Student: The target is a DUF3102 domain-containing protein from Opitutaceae.

Target sequence: MKTTAAQTTASHAAASEINRLYAEVQRLTVASHESLHGALAAAWQAGQLLLAEKKRVLRRMGGGAWLLWLEQNFQGAPRTAQKYMKLARSVDNVAFLRGLSLRQAYLRLGIATEPKERTGSAHVSKLPAHVRFAGKLVVALRSDQQHGRISPEQAEAYRRDLRPLYGLLRPLFENSPANLSTSSLTNKLEP

Starting binder: SEDELSEEDAEDIRELIRKLERNLRQMREMLRNPGIGGREAEAVRLIMRMTRRWIRFLRRQLQ

A model of the two together, with the target as the first chain:
């Protein structure tokens, strides 16, 4: 792989520009809200360069070389580079995301934006939709209850807003074989 | 194994430059839309400046 080192060195200009754009993203993101548009554009441009450089690295050095290239040539975390690349693949003109912060653009495009909380537990990326959405709803409802009692107004809002979901779920749970008990189970959880 | 910039790499850069020039035209059209808000127009103008700077960088790679 003798051309590997020479091509990596020959890619020096691209790596320098990618790292300049990375530094520009960091500085503008921290400096002010009016710089949010600059951070978005810099991240998109860095993503475009990273995609091109990855193509060159893989062409010359094979599939395992990209992470090593990032560790040697990119000043940020590899995950940041991956987000920039996904942003660049997702839109052809970053001006279509005008008015958004970088984080807002990630959210609109479905790009993961933050590390998970301390549990660091397994988040399965291919769960069925109903499992994912139900999990999010349960977390939200528990979070509301952590702040104290649910007021009568909140309870009424829950009953109103979740009624369509309850109507869909009720037959499933009431028709379960485990739900053949008598009226002594009238203490079932209600909204 | 060759040098700095293969013909394949150079053509990739030329294609990116063409894409960026199309993006500049699109952004000029966005600015002509009477419905564009002032904040959105400012964002578009910033992105255009950054795009022109980037095109200059890419053209230098072809030299």
């Amino acid at each position: 792989m003798k051309t590997t080192a020479a091509q990596t060195t020959a890619s020096h200009a691209a790596a320098s520009e990618i790292n300049r754009l990375y530094a520009e993203v960091q500085r503008l993101t921290v400096a002010s809200h009016e710089s949010l548009h600059g951070a978005l554009a810099a991240a998109w441009q860095a993503g475009q360069l990273l995609l091109a450089e990855k193509k060159r690295v893989l062409r010359r050095m094979g599939g395992g070389a990209w992470l090593l290239w990032l560790e040697q040539n990119f000043q940020g975390a590899p995950r940041t580079a991956q987000k920039y690349m996904k942003l660049a693949r997702s839109v052809d003109n970053v001006a279509f995301l005008r008015g958004l912060s970088l984080r807002q653009a990630y959210l609109r495009l479905g790009i993961a934006t933050e590390p998970k909380e301390r549990t660091g537990s397994a988040h399965v990326s291919k769960l069925p939709a109903h499992v994912r959405f139900a999990g999010k709803l349960v977390v939200a409802l528990r979070s509301d209850q952590q702040h104290g009692r649910i007021s009568p107004e909140q309870a009424e809002a829950y009953r109103r807003d979740l009624r369509p979901l309850y109507g869909l779920l009720r037959p499933l749970f009431e028709n379960s074989p485990a739900n053949l008990s008598t009226s002594s189970l009238t203490n079932k959880l209600e909204p | 194994s060759e040098d700095e910039l293969s013909e394949e790499d150079a053509e990739d850069i030329r294609e990116l430059i063409r894409k960026l020039e199309r993006n500049l035209r699109q952004m000029r059209e966005m600015l002509r839309n009477p419905g564009i808000g002032g904040r959105e127009a400012e964002a578009v103008r910033l992105i255009m400046r950054m795009t022109r700077r980037w095109i200059r960088f890419l053209r230098r790679q072809l030299q």

Tutor: Every structure and outcome here is a prediction, and nothing is measured.

Student: What does the edit E2D do?

Tutor: The binder's Glu2 sits in a loop with no lasting target contact. Shortening it is predicted to be neutral. Aspartate keeps the charge and is equally detached, so the starting design remains the incumbent.

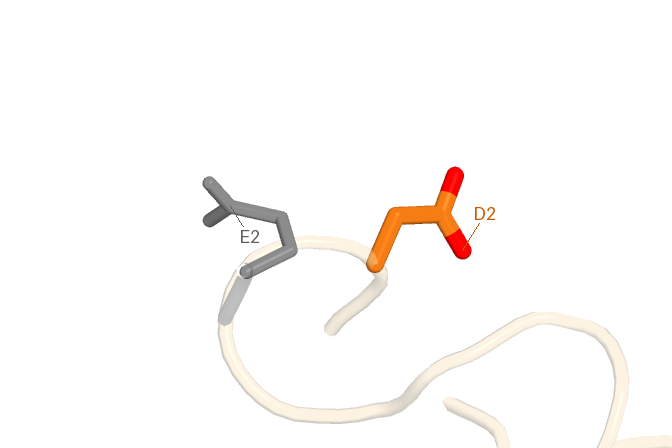
E2D has no target residue near enough to draw; close-ups show old side chains in gray, new ones in orange and target residues in blue. In every panel, a dashed line is a polar contact in that particular model; the text goes by what most predictions agree on, which may be fewer bonds.

Student: How about D9T, E40N and R53L together?

Tutor: Asp9, on the binder's first helix, forms salt bridges with target Arg56 and Arg59. On its second helix, Glu40 grazes target Arg98 and Arg53 has no steady partner. The variant ranks worse. Thr9 still touches Arg56 and Asn40 rests against Arg98, but both bridges vanish. That loss is the likely cost, though no edit is isolated.

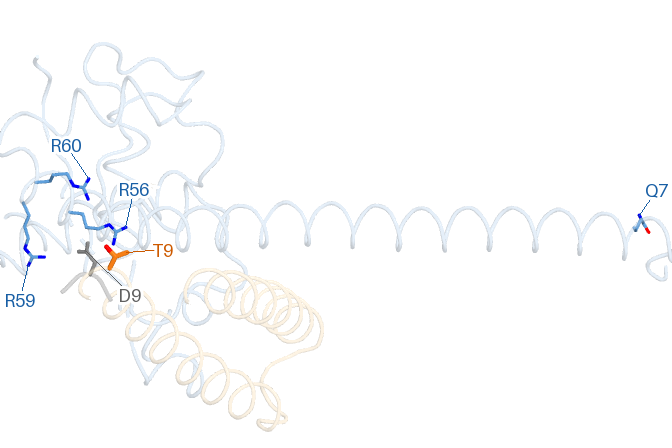
D9T is shown with target Gln7, Arg56, Arg59 and Arg60.

Student: And L16E alone?

Tutor: Leu16, in the binder's first helix, just brushes target Gln48. The edit is predicted to be deleterious. Glutamate brushes it too, but two salt bridges disappear: binder Asp9 with target Arg56, and binder Lys19 with target Asp92. A charge here may disturb how the helix sits.

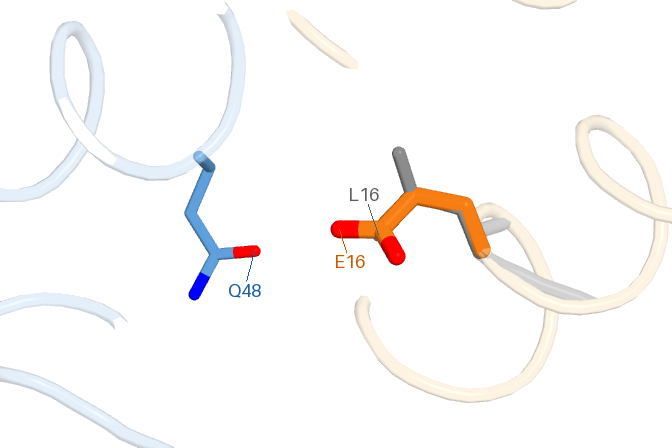
L16E is shown beside target Gln48.

Student: What about D3E with Q61L?

Tutor: Neither Asp3 in the binder's opening loop nor Gln61 in its second helix steadily touches the target. The variant ranks about level and is not kept. Both new residues stay uninvolved, while binder Lys19 gains a hydrogen bond to target Gln48 and binder Trp54 loses contact with target Trp44.

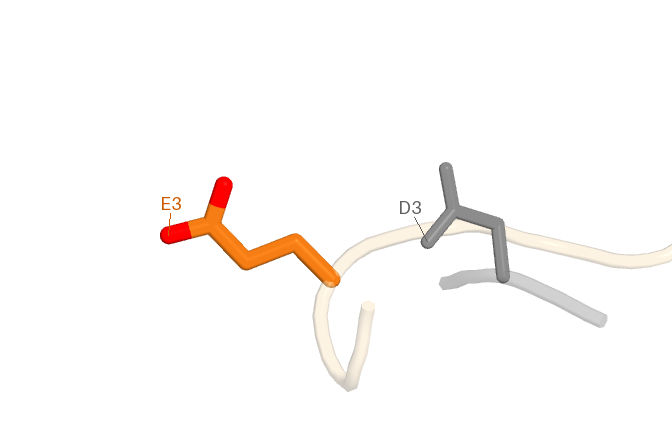
D3E is shown with no target residue in drawing range.

Student: What happens with A43Q?

Tutor: Ala43, on the binder's second helix, lies against target His37. This edit is predicted to be beneficial and enters the incumbent. Glutamine keeps that contact and reaches the backbone of target Gly99 with a hydrogen bond, which alanine's methyl group cannot make. That probably outweighs binder Leu46 losing touch with His37.

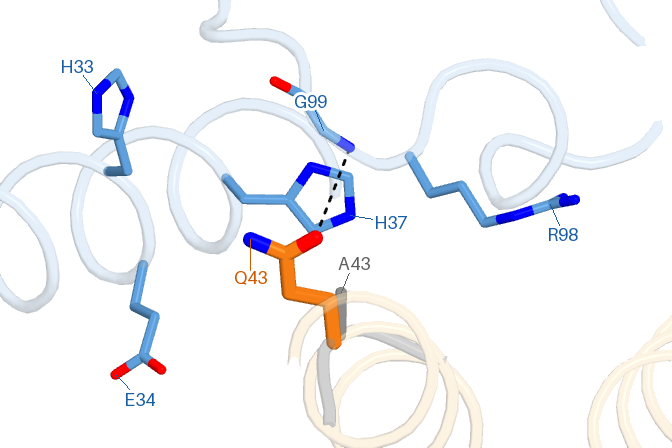
A43Q is shown among target residues including His37, Arg98 and Gly99.

Student: How does M27F fare?

Tutor: Met27, on the binder's first helix, rests on target Ala95. The variant ranks far worse. It cannot be placed reliably on the target, so there are no new contacts to interpret. Perhaps a rigid ring cannot fit where flexible methionine does, although both are hydrophobic.

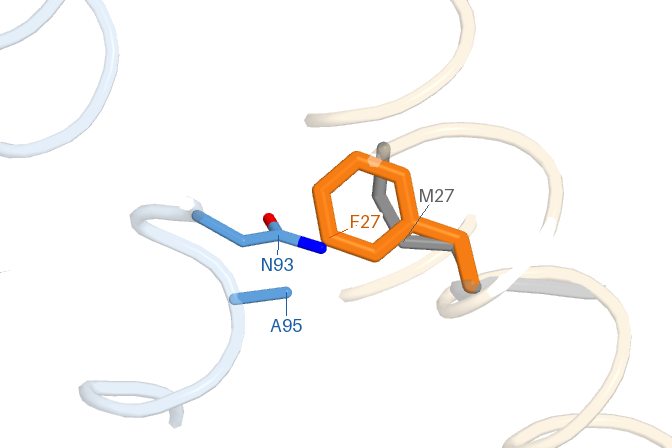
M27F is overlaid on the earlier design's pose, beside target Asn93 and Ala95.

Student: And D3E with W54Q?

Tutor: Binder Asp3 has no steady partner, while Trp54 on the second helix touches target Trp44, Gln45, Gln48 and Leu49. The pair ranks better, and both edits carry forward. Glu3 meets target Ala5 and Ala6, and Gln54 retains only Gln45. Meanwhile binder Leu16, Lys19 and Phe57 settle against target Gln48, Trp44 and Leu49, respectively. Removing the bulky ring may let these neighbours approach, but Glu3 could contribute too.

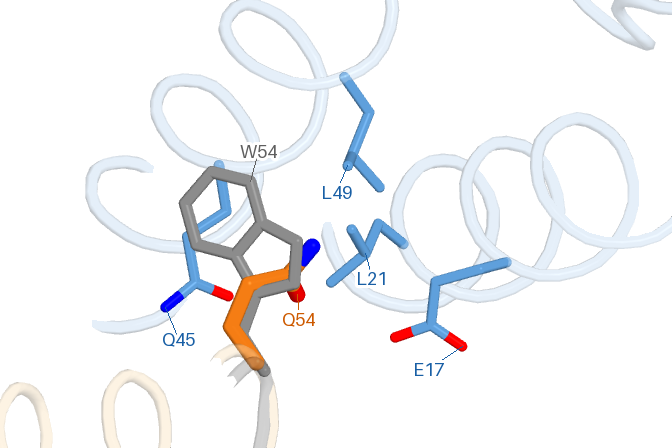
W54Q is shown with target Glu17, Leu21, Gln45 and Leu49.

Student: What about L5E, D12W and N23W?

Tutor: The binder's loop residue Leu5 skims target Ala6, Ala10 and Arg56. In its first helix, Asp12 pairs with target Arg59, and Asn23 hydrogen-bonds to the backbone of target Asp92 and to target Asn93. The combination is predicted to be strongly deleterious, with no dependable bound arrangement. Two large rings replacing small polar groups could break those bonds and crowd the interface, but the blame cannot be divided.

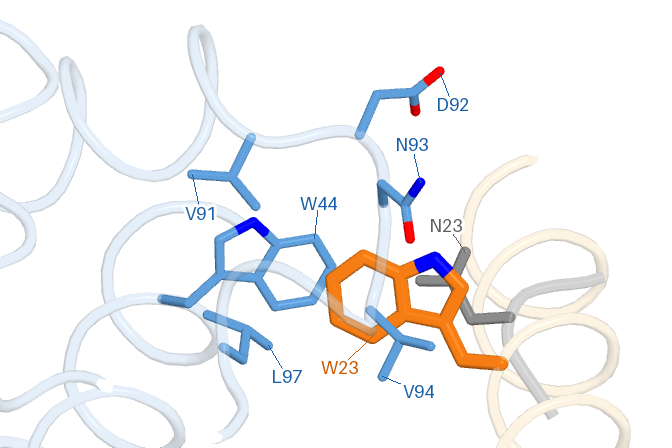
N23W is shown among target residues including Trp44, Asp92 and Asn93.

Student: What do S1F and L5D do?

Tutor: Both lie in the binder's opening loop, where Ser1 has no steady contact and Leu5 has only those faint ones. The ranking is essentially unchanged, so the incumbent stays. Phe1 finds no partner, and Asp5 touches target Arg59 without forming a salt bridge, apparently adding little.

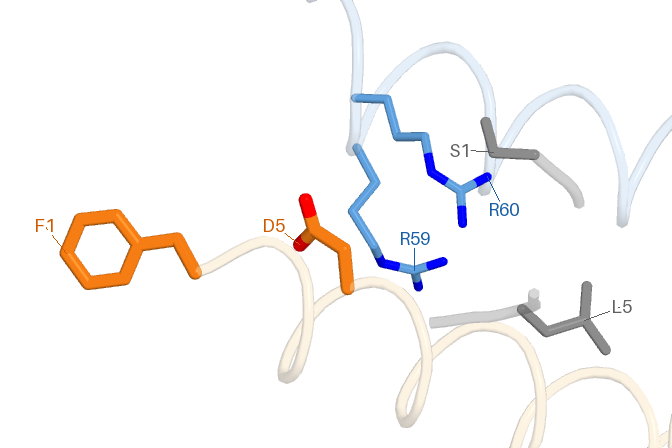
L5D and S1F are shown with target Arg59 and Arg60.

Student: And R22K with Q43H?

Tutor: Arg22, in the binder's first helix, makes no lasting contact, while its Gln43 hydrogen-bonds to target His37 and Gly99. The pair is predicted to be neutral and is not adopted. His43 lies against His37 without either bond, and binder Leu46 regains its contact there. That packing may offset the lost bonds.

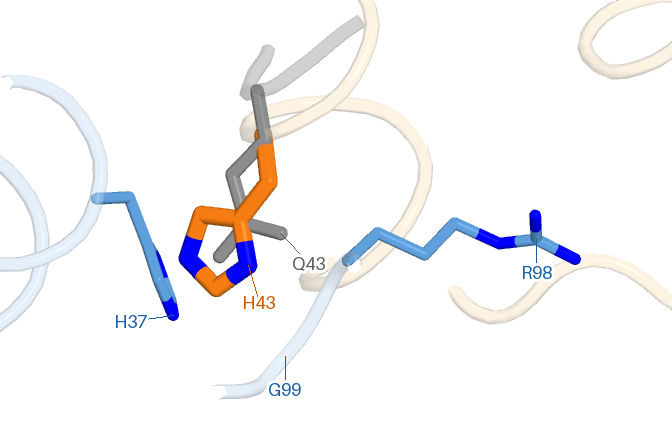
Q43H is shown with target His37, Arg98 and Gly99.

Student: How about L5W, L16T and Q54H?

Tutor: Binder Leu5 only skims the target, while Leu16 rests on target Gln48 and Gln54 on target Gln45. This variant ranks far worse. Trp5 lies against target Ala10 and Arg56, and His54 against target Gln45 and Leu49, but Thr16 scarcely reaches Gln48. Threonine is shorter than leucine and less suited to helices, making it a plausible but unproven culprit.

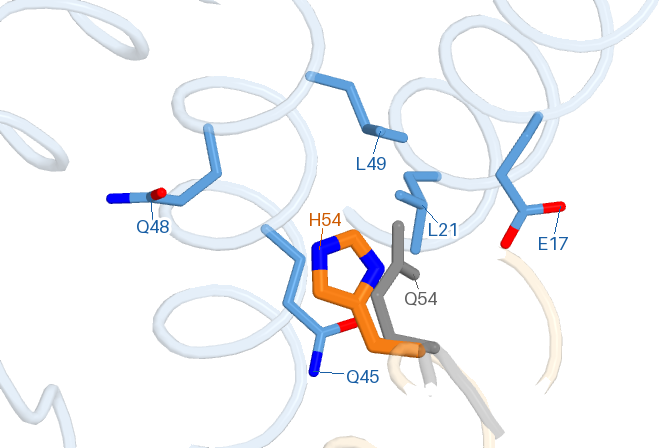
Q54H is shown among target residues including Gln45, Gln48 and Leu49.

Student: What does E40Q do alone?

Tutor: Binder Glu40 has only a glancing contact with target Arg98. The prediction is neutral, and glutamate stays. Gln40 hydrogen-bonds to Arg98, but giving up a negative charge near arginine may cancel the gain.

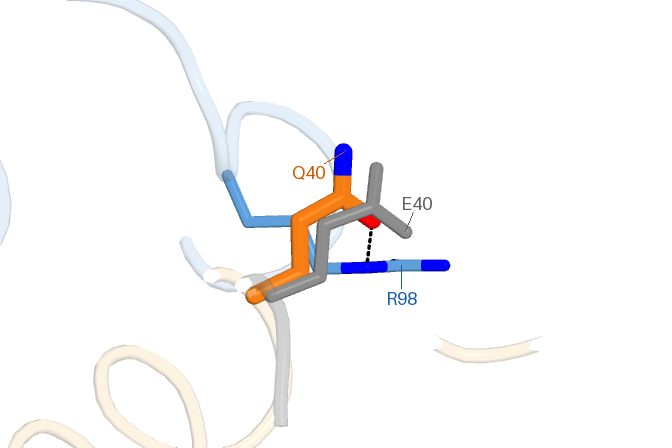
E40Q is shown beside target Arg98.

Student: And Q26E, I36M and Q54L?

Tutor: In the binder, Gln26 on the first helix hydrogen-bonds to target Asn93, Ile36 in the connecting loop grazes target Arg98, and Gln54 touches target Gln45. Together the edits are predicted to be beneficial, and all three join the incumbent. Glu26 keeps its bond despite the like charge of target Asp92 nearby, and Met36 remains marginal. Leu54 reaches target Leu49 as well as Gln45. That hydrophobic pairing is a reasonable explanation, though no variant isolates it.

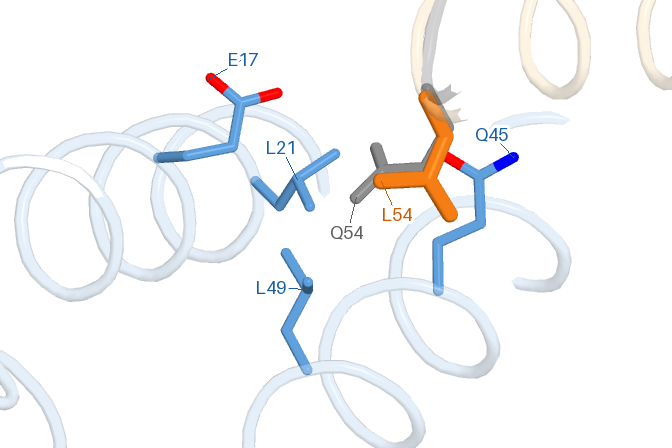
Q54L is shown with target Glu17, Leu21, Gln45 and Leu49.

Student: What about L16Q, M36Q and R53D?

Tutor: Binder Leu16 rests on target Gln48, Met36 brushes target Arg98, and Arg53 now lies against target Arg20 despite their shared charge. The variant ranks worse. Gln16 makes only faint contacts around Gln48, Gln36 still brushes Arg98, and Asp53 finds no partner. Small gains elsewhere, including binder Asp12 against target Lys55, do not compensate. Losing leucine may again matter, as may losing the arginine's reach.

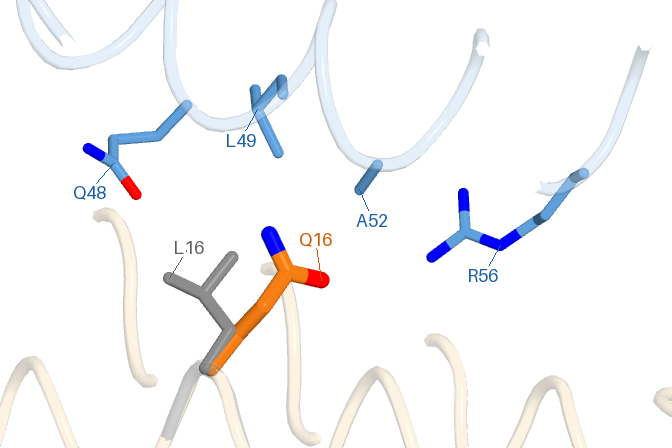
L16Q is shown with target Gln48, Leu49, Ala52 and Arg56.

Student: How does N23Q fare?

Tutor: Binder Asn23 hydrogen-bonds to the backbone of target Asp92 and sits against target Asn93. Lengthening it by one carbon is predicted to be strongly deleterious. Gln23 keeps both interactions and also touches target Trp44, so the contacts do not explain the drop. The longer chain might be strained in that space.

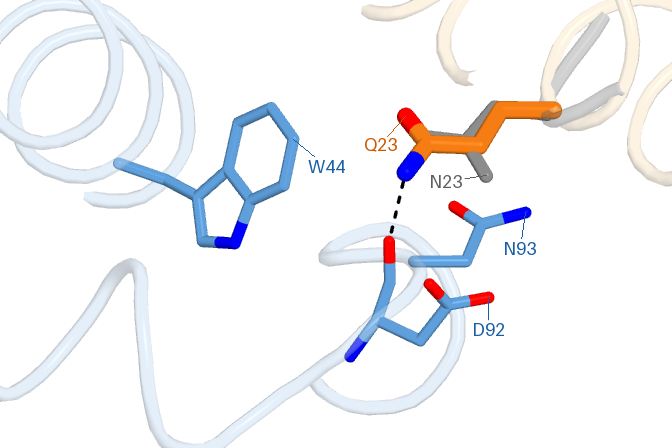
N23Q is shown with target Trp44, Asp92 and Asn93.

Student: And F57T?

Tutor: Phe57, on the binder's second helix, contacts target Glu17 and Leu49. The variant ranks about the same, leaving the incumbent in place. Thr57 keeps only Glu17. The ring may be dispensable because binder Leu54 already covers Leu49.

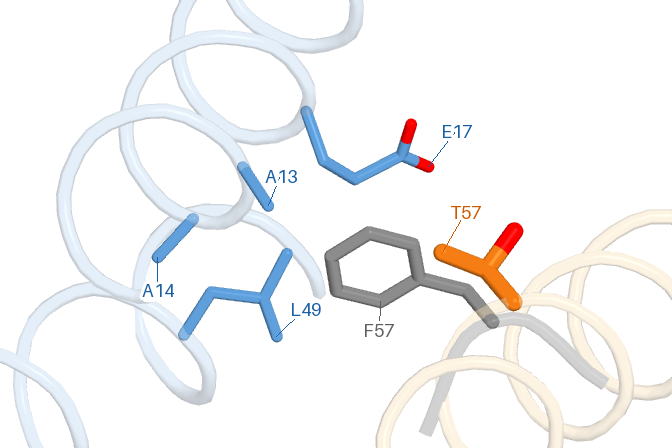
F57T is shown with target Ala13, Ala14, Glu17 and Leu49.

Student: What does N23H do?

Tutor: It replaces the same asparagine, at target Asp92 and Asn93, and ranks worse. His23 preserves those contacts, adds a hydrogen bond to Asp92 and touches target Trp44. However, binder Lys19 loses its salt bridge to Asp92, suggesting that the ring intrudes on its neighbour.

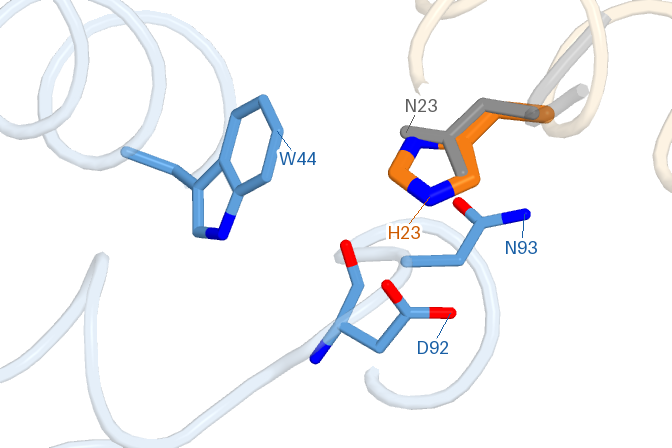
N23H is shown with target Trp44, Asp92 and Asn93.

Student: And N23Y?

Tutor: Again the starting point is binder Asn23, against target Asp92 and Asn93. Tyrosine ranks far worse. It bonds to both and touches target Trp44, while binder Lys19 trades its Asp92 bridge for a hydrogen bond to target Gln48. That bridge cannot be the whole story, since N23Q keeps it. Every replacement tried here is larger than asparagine, so a tight fit is the more consistent inference.

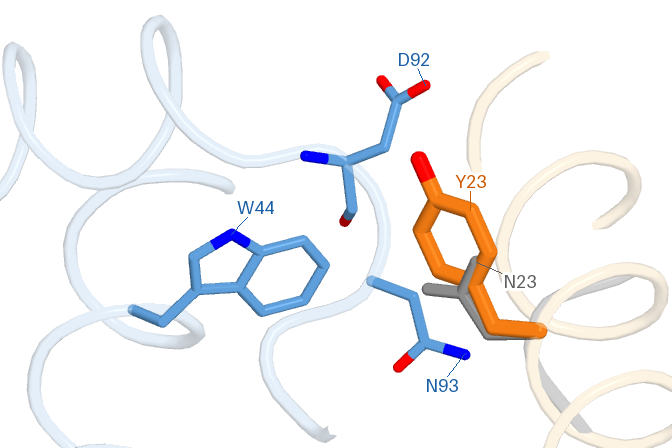
N23Y is shown with target Trp44, Asp92 and Asn93.

Student: Which design is best overall?

Tutor: The incumbent carrying D3E, Q26E, I36M, A43Q and W54L, which ranks far better than the start and has a confidently predicted interface.

Final binder: SEEELSEEDAEDIRELIRKLERNLREMREMLRNPGMGGREAEQVRLIMRMTRRLIRFLRRQLQ

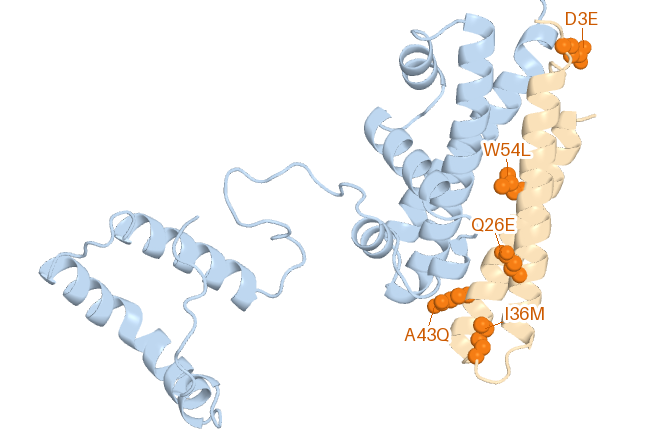
The final complex shows the target in pale blue and the binder in pale orange, with side chains that differ from the start as orange spheres.

Student: So what does this target want from a binder?

Tutor: On the binder's first helix, the predictions favor a compact asparagine at 23 for the backbone of target Asp92, leucine at 16 against target Gln48, and flexible methionine at 27 over target Ala95. The modelled interface also pairs binder Glu8, Asp9 and Asp12 with the target's basic patch of Lys55, Arg56, Arg59 and Arg60, and binder Lys19 with Asp92, though none of these charges is edited alone.

On the second helix, they favor a polar side chain at 43 that reaches target His37: glutamine outranks alanine, and histidine appears comparable. At 54 they lean toward leucine against target Gln45 and Leu49, on evidence from combined edits. The binder's first two residues and positions 40 and 57 look tolerant.

The predictions argue against enlarging residue 23, putting a phenyl ring at 27, making 16 polar or charged, and probably removing the acids that face the basic patch. Extra contacts alone do not earn a better rank, because a side chain apparently has to fit without displacing its neighbours.